Nanobody substitutions against a Halobacteriovorax heavy-metal-associated domain

The starting design is a 114-residue nanobody (VHH) modelled against a heavy-metal-associated domain-containing protein from Halobacteriovorax, possibly just one domain of it. All structures and binding effects described here come from calculation rather than experiment.

Target sequence: MKKIILLLTFLISVSIQADNTVTKDYYVKGMTCGGCILGVKVALKKAEGVQFLDQNVSVGIARIKFNEKQYNGEETDCNASRAIEKYTEYKVFLDKAHKKLACNQL

Starting design: DVQLQESGGGLVQAGGSLRLSCAASGSITSMAILGWWRQAPGKEREFVARIDSSGVTLLADSVKGRFTISIDSAENTLALQMNRLKPEDTAVYYCFAIYDDIYWGQGTQVTVSS

Predicted structure:
């Protein structure tokens, strides 16, 4: 009885301490310069319809950190893609080879 | 804080040319992205052209071969050369810039008569 209760409490405690964040890498075709990084950062910061905890943008990659409530799969990937593309016109992919668009929706 | 002001709009016959200019209150060469958008009556604002900080240009398919985007660093202006204008090019043209924020000009009217 006491050993089973201790195991249950331990499992519950471990679950409560788990980090509920998602980190996504978006590959941005054409982003080859330092000034281009700023353009993508500002586009993400000022975009409507996408919320995130943090962003780390480097040449060719926008890395975005979401909490669980902010990330819902393809819809979020599309919103992030639209945010970047709207003012920069850089196309956004889920893969480094630029074969899979982040947004398949029209 | 960056202020943008367009000039060079007007009325032109189809097949004609116009040159738009955009003056900036800050150094135009410091901007991450500079460009032009347009809005026709009853339509959403649409992309026309942009130039990034490495000088790489992109034009909308509808204007490729007719429009040229450029920077004049000596005059601190962004330019849009518009050739072989069509009635479909009729719109308010907006200069935009990305620096620490996204900035828009007030727009200049371009009207192309048939």
């Amino acid at each position: 009885m006491k050993k089973i209760i201790l195991l249950l409490t331990f499992l519950i405690s471990v679950s409560i301490q788990a980090d509920n964040t998602v980190t996504k890498d978006y590959y941005v075709k054409g982003m080859t310069c330092g000034g281009c990084i700023l353009g993508v950062k500002v586009a993400l910061k000022k975009a409507e319809g996408v919320q995130f905890l943090d962003q780390n943008v480097s040449v060719g990659i926008a890395r975005i950190k979401f909490n669980e409530k902010q990330y819902n799969g393809e819809e979020t990937d599309c919103n992030a893609s639209r945010a970047i593309e709207k003012y920069t016109e850089y196309k956004v992919f889920l893969d480094k080879a630029h074969k899979k668009l982040a947004c398949n929706q029209l | 804080d960056v202020q943008l002001q367009e000039s060079g709009g007007g009325l032109v016959q189809a097949g004609g040319s116009l040159r738009l200019s955009c003056a900036a209150s800050g150094s135009i060469t410091s901007m991450a992205i500079l460009g032009w958008w347009r809005q026709a009556p009853g339509k959403e604002r649409e992309f026309v052209a942009r130039i990034d900080s490495s000088g790489v240009t992109l034009l909308a398919d509808s204007v490729k071969g007719r429009f040229t985007i450029s920077i004049d660093s000596a005059e601190n202006t962004l330019a849009l050369q518009m050739n072989r204008l069509k009635p479909e090019d009729t719109a308010v043209y907006y200069c935009f810039a990305i620096y620490d924020d996204i900035y828009w000009g007030q727009g200049t009217q371009v009207t192309v008569s048939s």

Numbering runs sequentially along each chain and follows no antibody scheme. The nanobody meets two stretches of the target. Along the first, CDR1 and CDR2 cover target Cys33, Gly35, Cys36 and Leu38, while CDR3 reaches Val42 and Lys46. The second runs from target Lys86 to Tyr90, passing from helix into loop. Here CDR3 and the binder's framework residues Trp37 and Trp104 gather around target Tyr87, and CDR2 hydrogen-bonds to Thr88 and Tyr90. Each variant is built on and compared with the reference, meaning the best design so far.

1. Ser53Ala/Asp100Thr changes a CDR2 serine lying against target Gly35 and a CDR3 aspartate that grazes target Val42. The variant is predicted to bind far better and becomes the reference. Ala53 and Thr100 touch the same partners as before, so the contacts do not explain the gain. A methyl group may suit the exposed glycine better than a hydroxyl does, but this pair cannot separate the two substitutions.

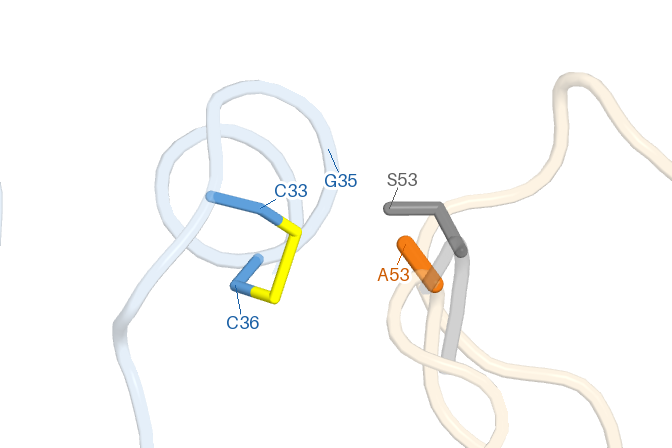
Ser53Ala beside target Cys33, Gly35 and Cys36, with the old side chain gray, the new one orange and target residues blue. In every panel, a dashed line is a polar contact in that particular model; some don't hold up in repeat predictions, and the text doesn't count them.

2. Arg50Gln replaces a CDR2 arginine that hydrogen-bonds to the backbone of target Thr88 and rests against Glu89. This is expected to hurt badly, and the reference stands. No reliable binding arrangement emerges. Glutamine can still donate hydrogen bonds, but it is shorter and neutral, so arginine's reach and its positive charge near the acidic Glu89 probably matter.

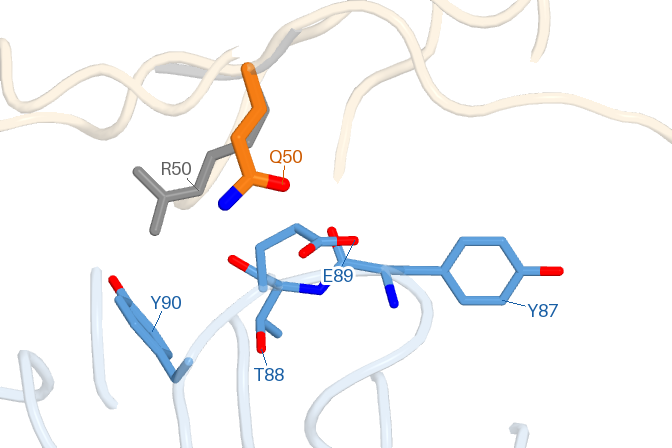
Arg50Gln laid onto the reference pose, with target Tyr87, Thr88, Glu89 and Tyr90.

3. Tyr99Phe removes the hydroxyl from a CDR3 ring that leans on target Leu38. Predicted binding is about the same, so Tyr99 stays. Phenylalanine keeps the leucine contact, which suggests that the ring provides the packing and the hydroxyl adds little.

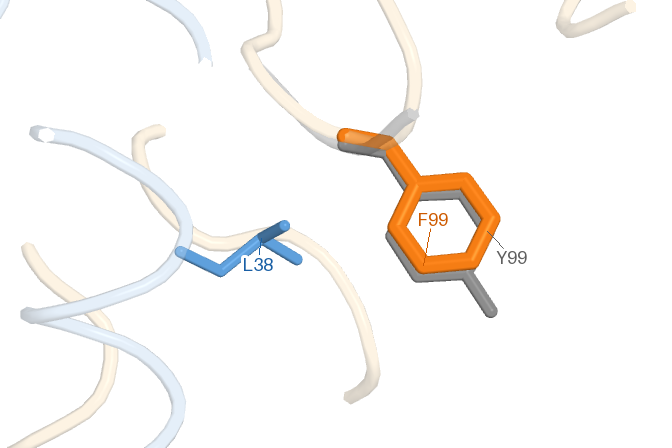
Tyr99Phe next to target Leu38.

4. Thr100Gln puts a longer polar side chain where the binder's threonine only brushes target Val42. The substitution is expected to make little difference and is not kept. Gln100 makes equally light contact, as might be expected at the rim of an interface.

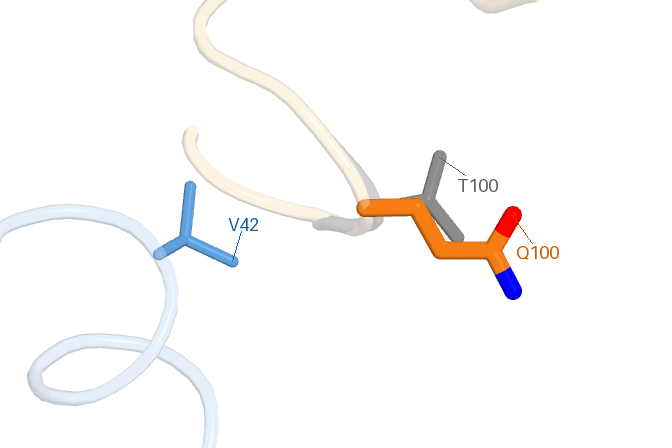
Thr100Gln next to target Val42.

5. Asp52Phe exchanges a CDR2 aspartate, which touches and hydrogen-bonds to target Tyr90, for an aromatic ring. The variant is predicted to bind much worse and is dropped. Its position on the target becomes uncertain. Phenylalanine cannot replace the carboxylate's hydrogen bond, and its bulk may also crowd the site.

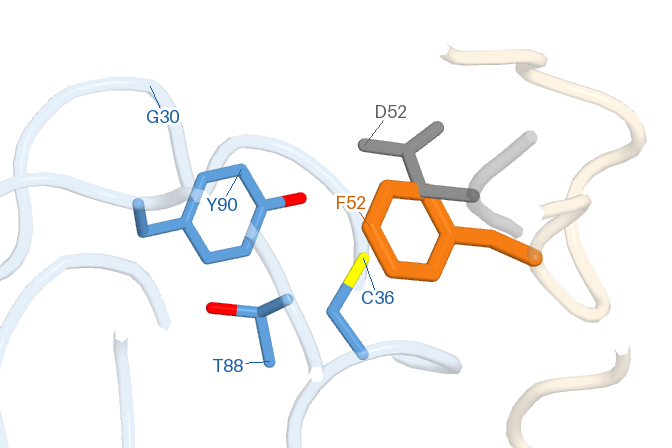
Asp52Phe among target Gly30, Cys36, Thr88 and Tyr90.

6. Ala32Leu/Asp52Tyr/Ile98Val alters all three binding loops. In the reference, Ala32 meets target Leu38, Asp52 bonds to target Tyr90, and Ile98 packs against target Val42 and Tyr87. Together the changes are expected to hurt severely, and none is retained. The complex cannot be modelled with confidence. Another large ring at position 52 is a plausible cause, although enlarging Ala32 or trimming Ile98 could contribute.

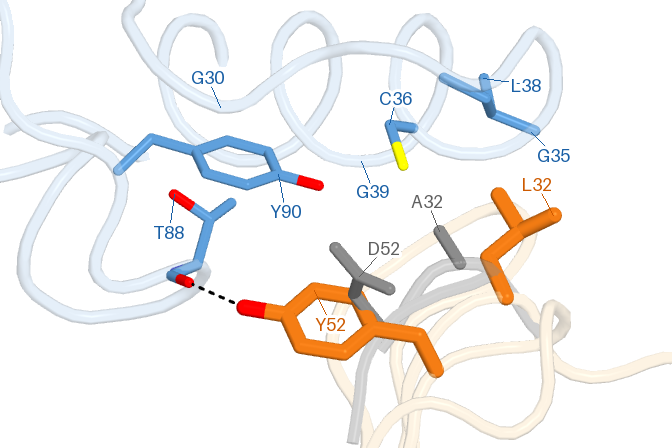
Asp52Tyr and Ala32Leu, with target residues including Cys36, Leu38, Thr88 and Tyr90.

7. Arg50Asn/Leu58Ile/Tyr99Phe changes the arginine at target Thr88 and Glu89, a CDR2 leucine also against Glu89, and the ring on target Leu38. This combination is predicted to bind far worse, leaving the reference in place. Asn50 still bonds to the Thr88 backbone but leaves Glu89, Ile58 touches Glu89 and Tyr90, and Phe99 only skims Leu38 and Val42.

Elsewhere, binder Asp52 trades its packing against target Tyr90 for Cys36, binder Ile98 gains target Gly39, and framework Trp37 and Trp104 both lose target Tyr87. The shorter residue at position 50 may shift the whole binder, though Ile58 could share the blame. Keeping the backbone hydrogen bond is evidently not enough.

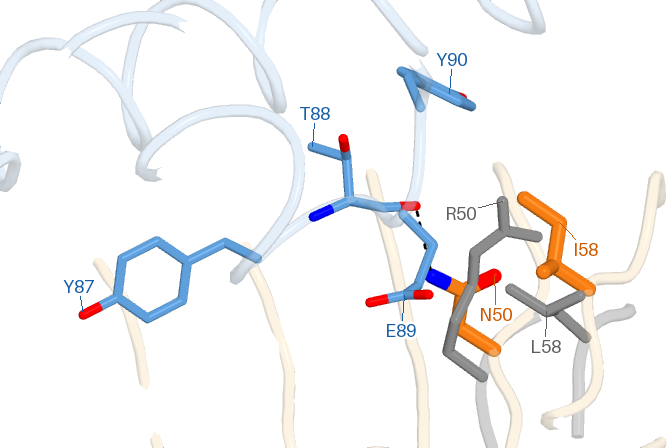
Arg50Asn and Leu58Ile beside target Tyr87, Thr88, Glu89 and Tyr90.

8. Arg50Trp/Ile102Val places a rigid ring where arginine meets target Thr88 and Glu89, and shortens a CDR3 isoleucine that contacts target Lys46 and Tyr87. A large loss of binding is predicted, so the pair is discarded. No dependable pose is found. Tryptophan has size but lacks arginine's charge and flexibility, which may account for the result; the effect of Val102 alone is unknown.

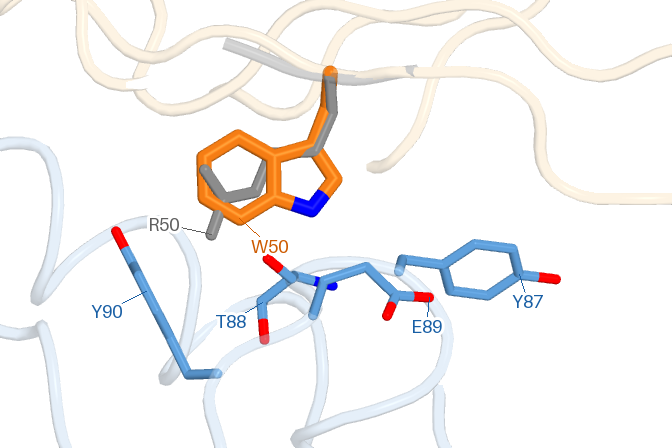
Arg50Trp superimposed on the reference pose, near target Tyr87, Thr88, Glu89 and Tyr90.

9. Ile33Tyr/Asp52Glu enlarges a CDR1 residue packed against target Thr88 and lengthens the acid that bonds to target Tyr90. The variant is predicted to bind much worse and is set aside. The model no longer places it with confidence. Glutamate preserves the charge but may overshoot the hydrogen-bonding position, and tyrosine may be too large beside Thr88. Either could be responsible.

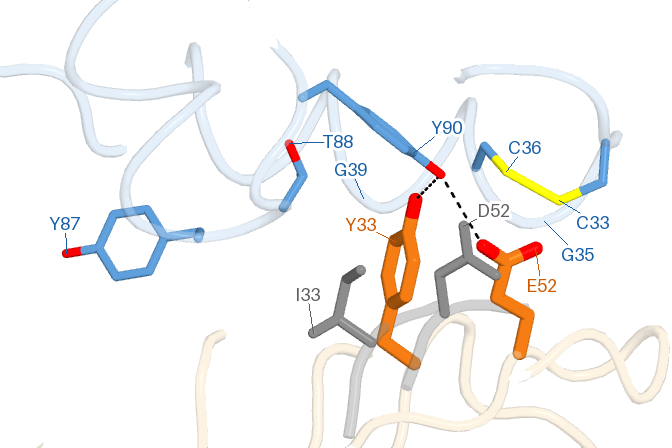
Ile33Tyr and Asp52Glu, with target residues including Cys36, Tyr87, Thr88 and Tyr90.

10. Phe96Tyr adds a hydroxyl to a CDR3 ring that rests on target Tyr87. The substitution is expected to help, and this variant becomes the reference. Tyr96 keeps the packing and gains a hydrogen bond to the Tyr87 backbone. The benefit probably comes from adding a well-placed polar group without giving up the existing aromatic fit.

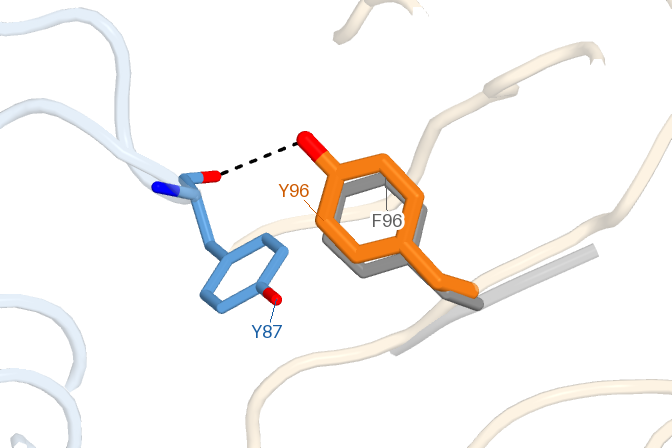
Phe96Tyr against target Tyr87.

11. Ser54Tyr/Tyr99Gln changes a CDR2 serine that lightly touches target Thr32, Cys33 and Cys36, along with the ring on target Leu38. The pair is expected to hurt greatly and is not carried forward. No trustworthy complex results. Tyrosine may not fit beside the cysteines, while glutamine offers Leu38 a poorer nonpolar surface than either ring tried at position 99. These explanations cannot be told apart here.

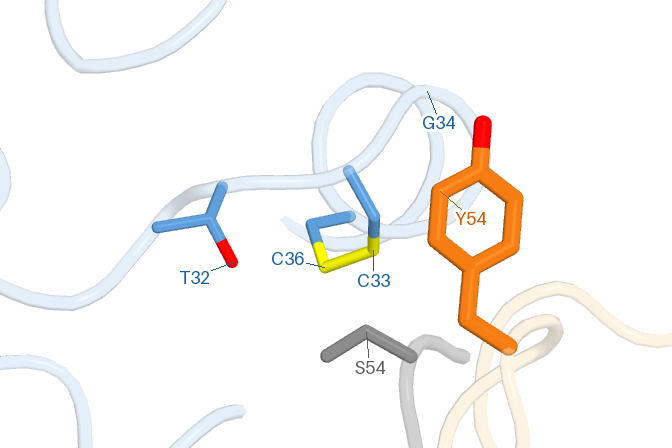
Ser54Tyr near target Thr32, Cys33, Gly34 and Cys36.

12. Leu34Met/Val56Ser/Leu58Ala changes a CDR1 leucine and a CDR2 valine that have no consistent target contact, plus the leucine against target Glu89. The variant is predicted to bind better, and all three substitutions enter the reference. Met34 and Ser56 still make no steady contact, and Ala58 only grazes Glu89, so new contacts do not explain the improvement. Less hydrophobic bulk beside the glutamate, or better support for the binder's loops, might contribute, but no single substitution can be credited.

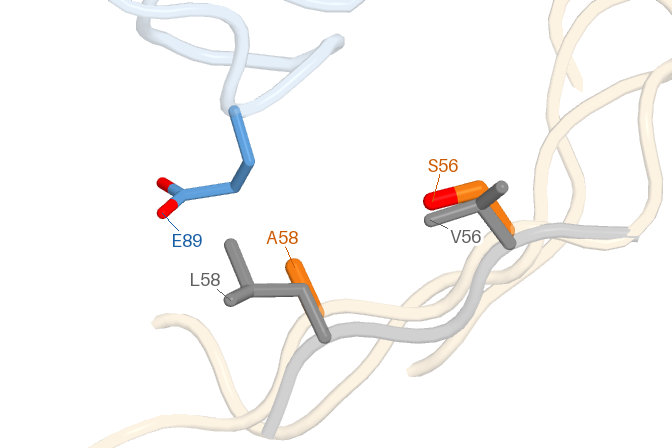
Leu58Ala and Val56Ser, with target Glu89.

13. Asp52Asn/Asp101Trp removes two binder carboxylates, one bonded to target Tyr90 and the other, in CDR3, forming a salt bridge with target Lys46. Binding is predicted to be far worse, and the reference is retained. The pose becomes unreliable. Asparagine has aspartate's shape but is generally a weaker hydrogen-bond acceptor, and tryptophan cannot pair with the lysine's charge. Both losses may count.

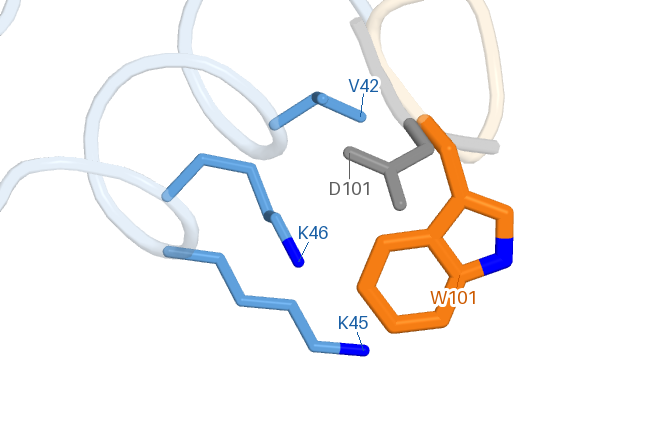
Asp101Trp overlaid on the reference pose, with target Val42, Lys45 and Lys46.

14. Arg50Asn/Asp101Trp replaces the arginine against target Thr88 and Glu89 and the aspartate paired with target Lys46. This too is expected to hurt badly, and neither change is kept. The binder again has no well-defined placement. Since every variant lacking Arg50 fares poorly, the result says little about Trp101 itself.

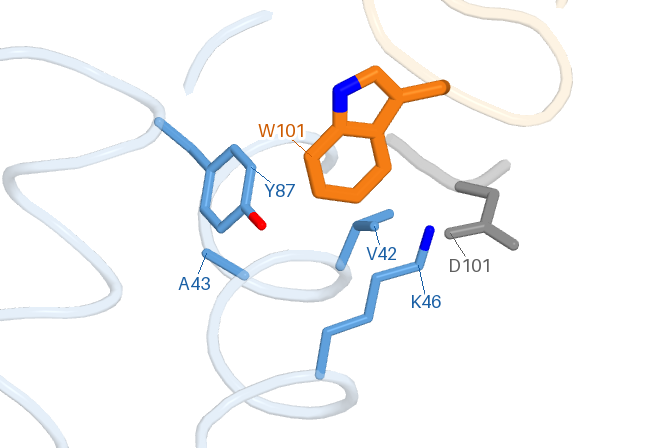
Asp101Trp beside target Val42, Ala43, Lys46 and Tyr87.

15. Thr100Asp restores the starting residue at the CDR3 position that brushes target Val42. The variant is predicted to bind about as well as the reference, which keeps Thr100. Asp100 touches Val42 just as lightly, and binder Tyr99 loses its packing against target Leu38 at no evident cost. This suggests that Ser53Ala supplies most of the gain in the first variant, although the surrounding sequence now differs.

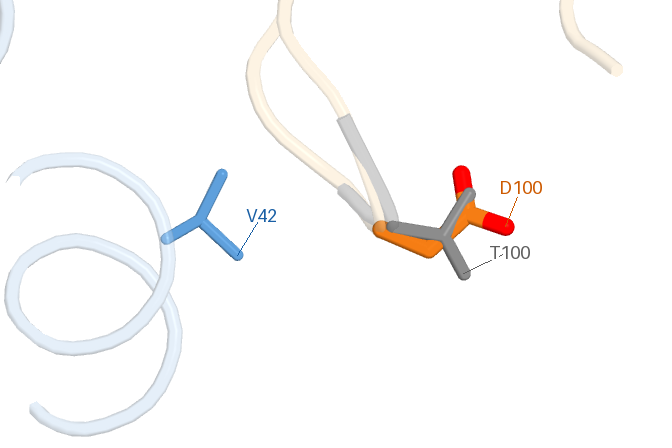
Thr100Asp next to target Val42.

16. Ile33Leu/Arg50Ser changes two binder residues that both contact target Thr88, with the arginine also reaching Glu89. The variant is predicted to bind far worse, and the reference stands. It yields no convincing pose. Serine lacks arginine's length and charge, in keeping with the other results at position 50, so the milder Ile33Leu cannot be judged separately.

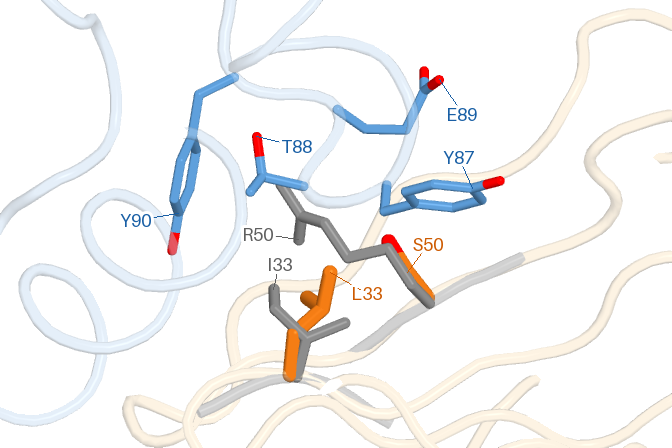
Ile33Leu and Arg50Ser mapped onto the reference pose, with target Tyr87, Thr88, Glu89 and Tyr90.

The best design overall is variant 12, carrying Leu34Met/Ser53Ala/Val56Ser/Leu58Ala/Phe96Tyr/Asp100Thr. It is predicted to bind far better than the start, and its interface is modelled with confidence.

Final design: DVQLQESGGGLVQAGGSLRLSCAASGSITSMAIMGWWRQAPGKEREFVARIDASGSTALADSVKGRFTISIDSAENTLALQMNRLKPEDTAVYYCYAIYTDIYWGQGTQVTVSS

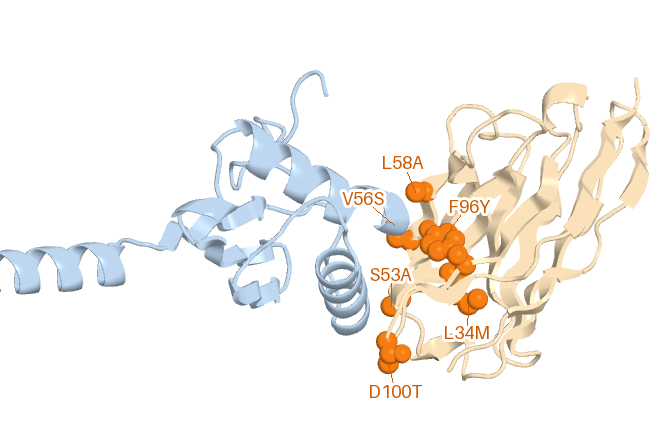
The final complex, with the target pale blue, the binder pale orange and side chains that differ from the start as orange spheres.

The predictions favor a binder anchored on the target's Tyr87 to Tyr90 stretch. They prefer a long, positively charged arginine at binder position 50 for target Thr88 and Glu89, a short aspartate at 52 for target Tyr90, and a tyrosine at 96 that both packs against target Tyr87 and bonds to its backbone. Each preference has support from a single substitution. Binder Trp37, Ile98, Ile102 and Trp104 complete the nonpolar setting for Tyr87, while Ile33 covers target Thr88 and Phe47 meets target Glu89, though none of these is tested alone.

On the other stretch, the favored design offers small side chains at binder positions 32, 53 and 54 to target Leu38, Gly35 and Cys33, an aromatic ring at 99 to Leu38, and an acid at 101 to Lys46. The evidence for these is less direct. Position 100 accepts aspartate, threonine or glutamine, and position 58 does not need its leucine, at least alongside Met34 and Ser56. The predictions argue most strongly against replacing Arg50 or Asp52. They also discourage large rings at 33, 54 and 101, though those appear only alongside other substitutions.